User: The target is a bacterial Pleckstrin homology domain-containing protein from Rhodoluna.

Target sequence: MAQIELTQTHMLIKLTRGEKIFGLHGDFKIPAALIRGAEVADKDVWKTFGLRLPGTSIPTLLAYGSYLRFGKTGGWTFALWRSNQPAITLTLATSATQRYKRLVISTDNAQALADEINDALVAC

Starting binder sequence: DYIYVDKDGNQYGYDPDITYTFISQDGNTWKFTFVKDGKTYLATFKEVDEDDDYYYVKVEIKQIN

Reply: All structures and outcomes here come from computational prediction, not from laboratory measurement.

User: What is your verdict on I18L + F45P: a help, a hindrance, or neither for binding?

Reply: A large predicted hindrance, so the starting design remains the reference. The binder's Ile18 only grazes target Arg52, while its Phe45 rests against target Leu51 and Phe70. The candidate cannot be placed reliably on the target. Proline removes an aromatic ring and a backbone NH from a strand, making it the likelier culprit, though neither substitution is tested alone.

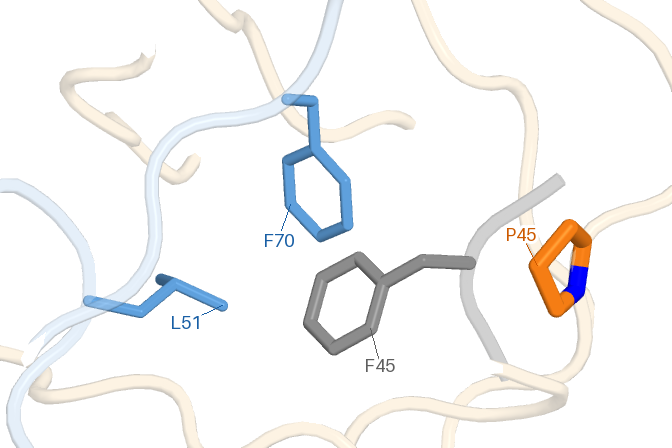
F45P near target Leu51 and Phe70, with the candidate laid onto the earlier pose, the old side chain gray, the new one orange and target residues blue. Dashes in these pictures mark polar contacts in a single prediction; the text counts only contacts that most of the models share.

User: What is the net effect of N10D + E47Q on the reference?

Reply: A large net loss in predicted binding. Binder Asn10 brushes target Thr48, whereas Asp10 finds no consistent partner. Binder Glu47 lies against target Phe70, but Gln47 only skims Gly71. The binder also loses Glu50's salt bridge to target Lys72 and Trp30's contact with target Trp76, so moving the charge may disturb a wider area.

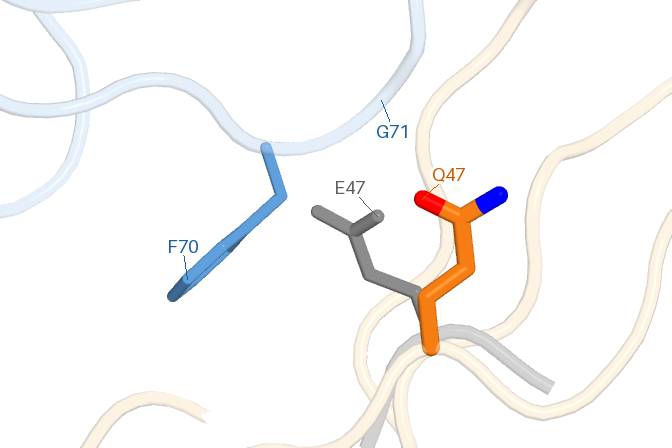
E47Q with target Phe70 and Gly71.

User: How does Y14F + F45L change binding?

Reply: It erodes predicted binding. Binder Phe14 sits against target Gly50 and Leu51 as the tyrosine does, but without a hydroxyl. Binder Leu45 keeps target Phe70 and loses Leu51, suggesting that the larger phenylalanine spans those hydrophobic residues better.

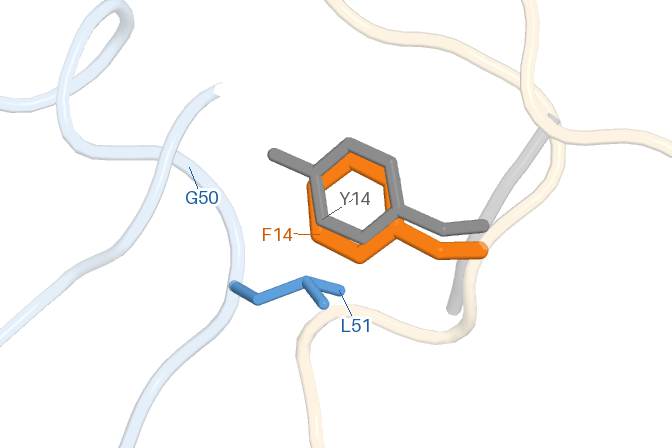
Y14F with target Gly50 and Leu51.

User: Is D8E + Y55W a help, a hindrance, or neither?

Reply: A hindrance, by prediction. Either acid at binder position 8 merely grazes target Arg69. Binder Tyr55 contacts target Gly71, and tryptophan extends that to Lys72 and Thr73. Touching more of this loop brings no benefit here, and the contacts do not explain the decline.

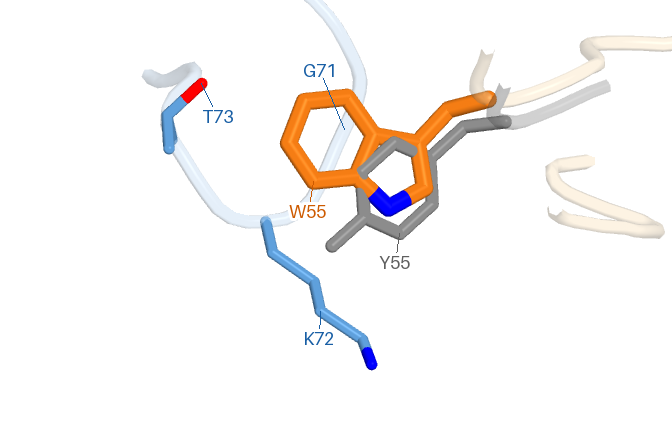
Y55W with target Gly71, Lys72 and Thr73.

User: What is the net effect of Q11I + Y20F?

Reply: A large predicted loss, with no dependable pose. Binder Gln11 lies along target Arg69 and hydrogen-bonds to the backbone of Phe70, a bond isoleucine's side chain cannot make. Binder Tyr20 leans on target Leu51 and pairs backbones with Arg52, and phenylalanine removes its hydroxyl. Either substitution could be responsible.

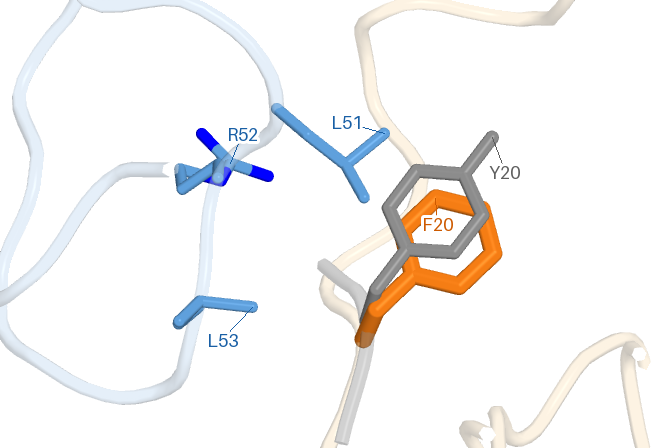
Y20F with target Leu51, Arg52 and Leu53.

User: What does Q11M + P16D do to binding?

Reply: It boosts predicted binding, and this candidate becomes the reference. Binder Met11 gives up glutamine's hydrogen bond but nestles against target Gly50, Leu51, Arg69 and Phe70, a largely hydrophobic patch that plausibly suits a flexible, nonpolar chain. In the binder's loop, Pro16 hardly reaches target Arg52, while Asp16 hydrogen-bonds to it through the backbone. Both substitutions carry forward, and their contributions cannot be separated.

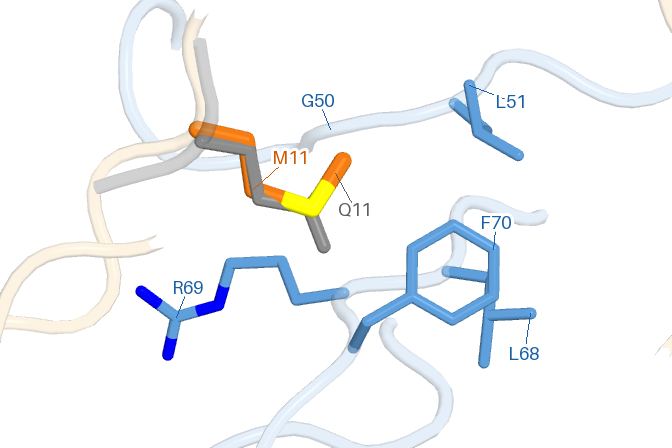
Q11M with target Gly50, Leu51, Leu68, Arg69 and Phe70.

User: Your verdict on M11V + Y20F?

Reply: A large predicted hindrance, with no reliable placement. Valine is probably too short to cover the target patch from Gly50 to Phe70 that binder Met11 reaches. But binder Tyr20 again loses its hydroxyl, so valine cannot take the blame alone.

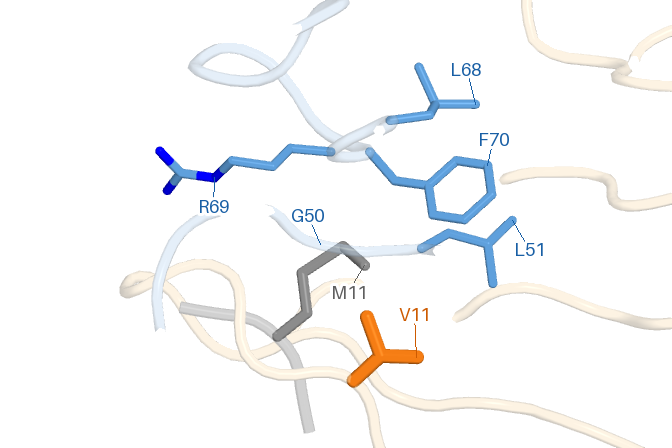
M11V with target Gly50, Leu51, Leu68, Arg69 and Phe70.

User: What is the net effect of Y20I + F32Y?

Reply: A large loss in modelled binding, and the pose is uncertain. Isoleucine replaces the binder's Tyr20 ring beside target Leu51 and might disturb the backbone pairing with Arg52. Binder Phe32 touches target Leu51 and Leu68, nonpolar surroundings that may not welcome tyrosine's hydroxyl.

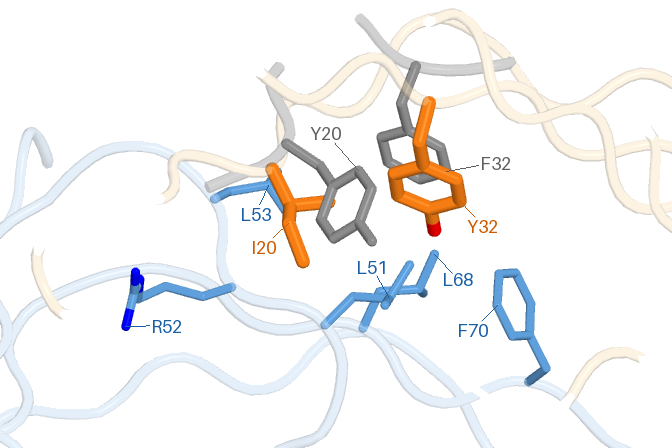
Y20I + F32Y laid onto the earlier pose, with target Leu51, Arg52, Leu53, Leu68 and Phe70.

User: How does G9L + V57L alter binding?

Reply: It sharply erodes predicted binding, leaving no trustworthy pose. Binder Gly9 hydrogen-bonds through its backbone to target Arg69, and leucine could crowd that close approach. The other substitution reshapes the side chain where binder Val57 meets target Phe70.

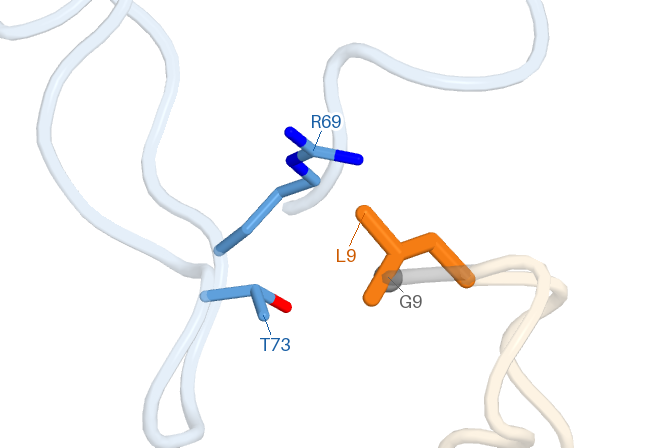
G9L laid onto the earlier pose, with target Arg69 and Thr73.

User: Does G9A + V57L help, hinder, or neither?

Reply: It is predicted to hinder greatly. Binder Ala9 rests on target Arg69 without glycine's hydrogen bond, and binder Leu57 still meets target Phe70. Contacts rearrange nearby: binder Phe32 gains Phe70, binder Glu47 loses it, and binder Trp30 leaves target Trp76. V57L is common to both position 9 candidates, so it is a suspect too.

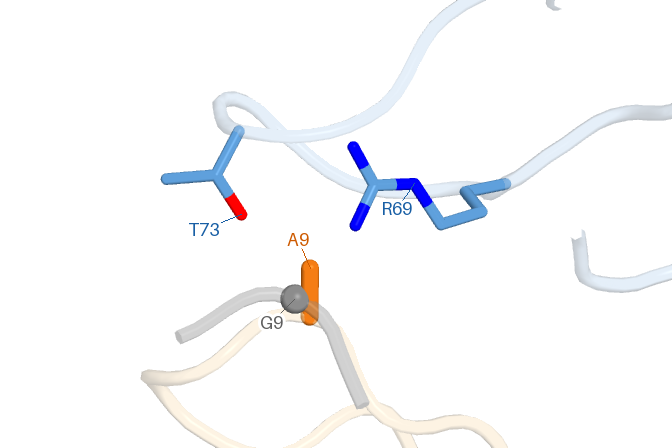
G9A with target Arg69 and Thr73.

User: What is the net effect of D16Q + E47L?

Reply: A net loss in predicted binding. Binder Gln16 only brushes target Arg52, losing the backbone hydrogen bond of Asp16. In this reference, binder Glu47 touches target Phe70 and hydrogen-bonds to the Gly71 backbone, while leucine holds neither. Binder Phe32 again gains Phe70 as Trp30 loses target Trp76. The missing polar contacts may explain the decline.

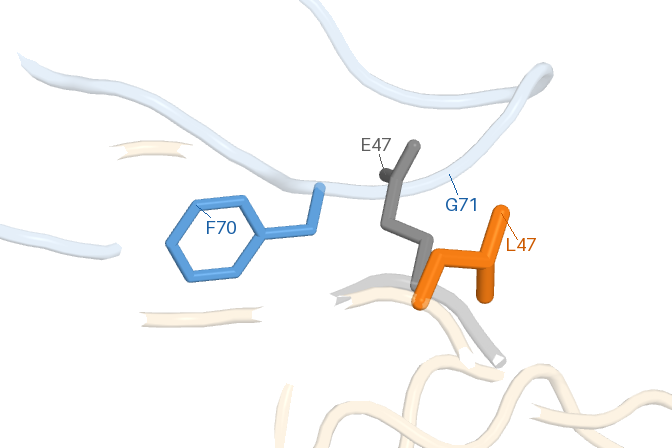
E47L with target Phe70 and Gly71.

User: How does D16Y + Y20F affect binding?

Reply: It erodes predicted binding severely. Binder Tyr16 loses the hydrogen bond to target Arg52, and aspartate's complementary charge goes too. Binder Phe20 keeps both the contact with target Leu51 and the backbone pairing with Arg52. Every candidate carrying Y20F fares much worse, but these contacts do not show why the hydroxyl would matter.

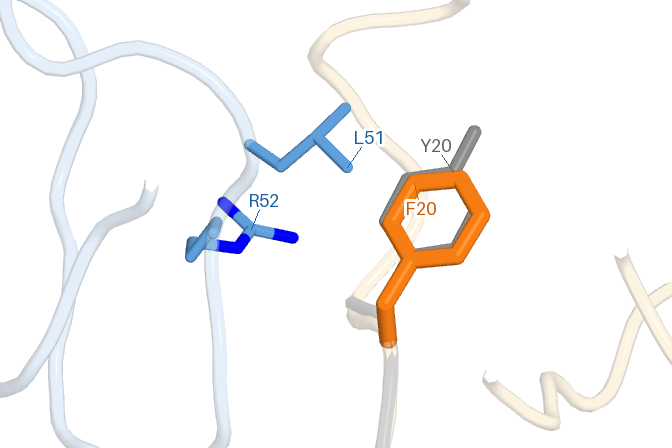
Y20F with target Leu51 and Arg52.

User: Would you call M11V + W30Y a help, a hindrance, or neither?

Reply: A large predicted hindrance, with no convincing pose. Binder Trp30 spreads across target Leu68, Phe70 and Trp76, and tyrosine offers a smaller ring. Valine also shortens binder Met11, so two broad hydrophobic contacts are probably weakened together.

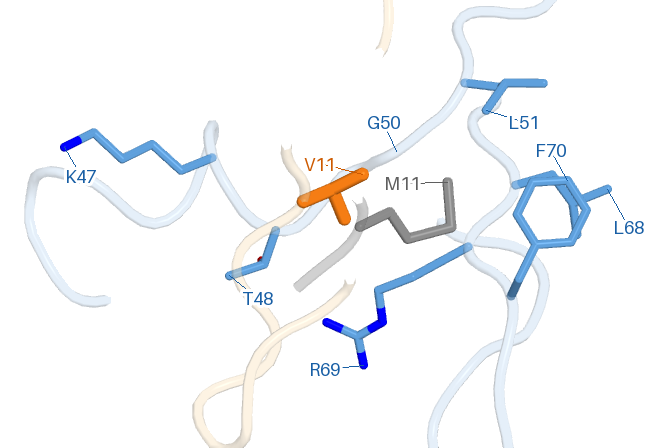
M11V with target Lys47, Thr48, Gly50, Leu51, Leu68, Arg69 and Phe70.

User: What is the net effect of V5L + F45L?

Reply: A large predicted loss, and the binder has no reliable position. Its Val5 and Phe45 both touch target Phe70, and Phe45 also reaches Leu51. Enlarging one while shrinking the other may spoil the fit. Both candidates with F45L decline, which suggests keeping the ring.

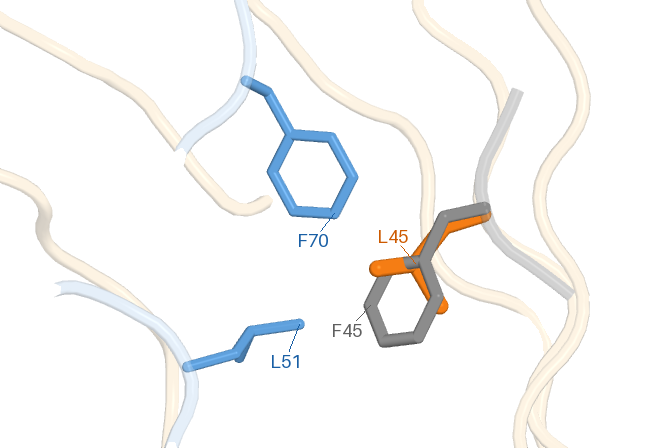
F45L with target Leu51 and Phe70.

User: What does G9A + F22Y do to binding?

Reply: It leaves predicted binding about as it is, and the reference stays. Binder Ala9 trades the backbone hydrogen bond for contact with target Arg69 and Thr73. Binder Tyr22 meets target Trp76 as phenylalanine does, while binder Glu47 slips off target Phe70. Alanine is tolerated here, which points toward V57L in the earlier G9A + V57L loss.

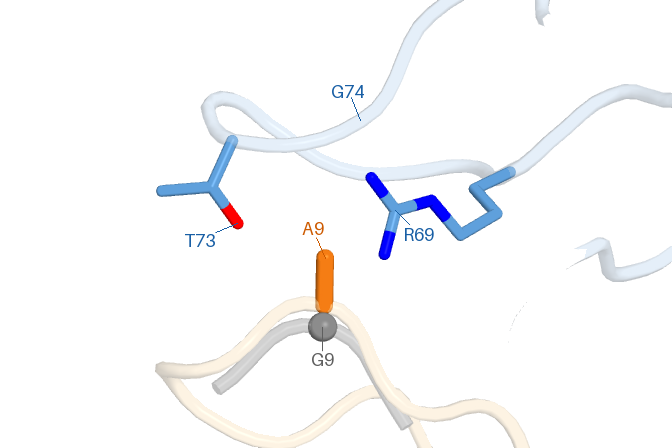
G9A with target Arg69, Thr73 and Gly74.

User: What is your verdict on F32L + V57W?

Reply: A predicted help, and this candidate becomes the reference. Binder Phe32 presses against target Leu51 and Leu68, whereas Leu32 only skims them and Leu53. Binder Trp57 covers target Gly71 as well as the Phe70 that valine reaches. Binder Asp6 gains a backbone hydrogen bond to target Thr73, while binder Val5 and Glu47 leave Phe70 and Trp30 leaves target Trp76.

A flat ring may suit this surface in a way Leu57 does not, and the smaller Leu32 may make room for it. Neither substitution is isolated, and both carry forward.

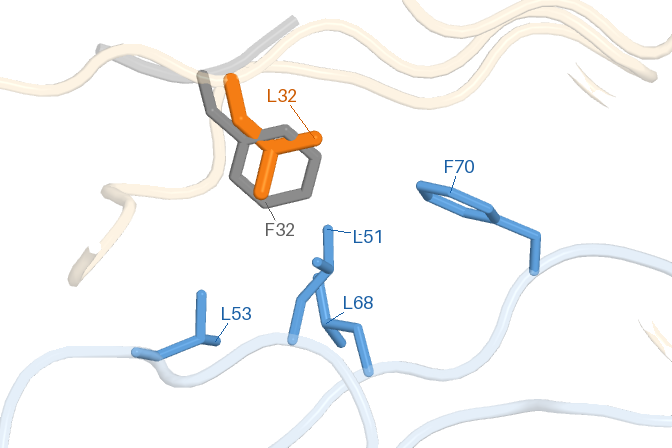
F32L with target Leu51, Leu53, Leu68 and Phe70.

User: What is the net effect of G9P + Y55R?

Reply: A large loss in predicted binding. Binder Pro9 loses the backbone bond to target Arg69 and meets Phe70 instead. Binder Tyr55 lies against target Lys72, but Arg55 finds no stable partner, perhaps because like charges repel.

The pose shifts. Binder Tyr12, Trp30 and Leu32 pick up target Lys47, Gly71 and Phe70, respectively, while binder Ile3, Asp6 and Met11 lose target Phe70, Thr73 and Gly50.

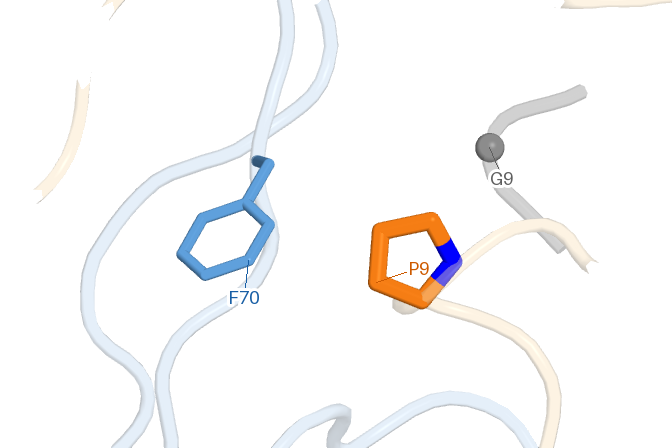
G9P with target Phe70, the old binder laid onto the new pose.

User: Which design is best overall, and what does this target want?

Reply: The best carries Q11M + P16D + F32L + V57W. It has a confidently modelled interface and is predicted to bind far better than the start.

Its sequence: DYIYVDKDGNMYGYDDDITYTFISQDGNTWKLTFVKDGKTYLATFKEVDEDDDYYYWKVEIKQIN

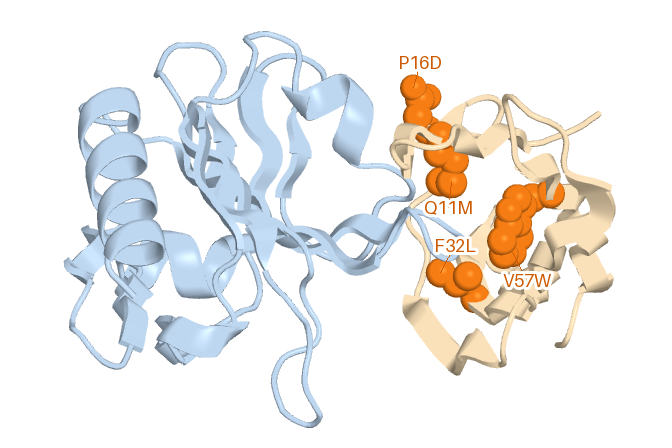
The final complex, with the target pale blue, the binder pale orange and side chains that differ from the start as orange spheres.

The predictions favor hydrophobic coverage of target Leu51, Leu68 and Phe70. The binder supplies it with flexible Met11, aromatic Trp30 and Phe45, and Trp57 paired with the smaller Leu32. Its Ile3 also meets target Phe70, and its Phe22 reaches target Leu53, Leu68 and Trp76.

They also favor hydrogen bonds around that patch. Binder Asp16, Asp17, Thr19 and Tyr20 engage target Arg52, while binder Tyr14 bonds to the backbone of target Gly50. Binder Gly9 and Asn10 hold target Arg69, and binder Asp6 holds target Thr73. Binder position 9 appears to need a small residue, and tyrosine is favored at 20 and at 55, beside target Lys72.

Because substitutions come in pairs, individual blame remains an inference. Still, the predictions disfavor proline at binder positions 9 and 45, leucine at 9, 45 or 57, valine or isoleucine at 11, and replacing Asp16, Tyr20 or Glu47.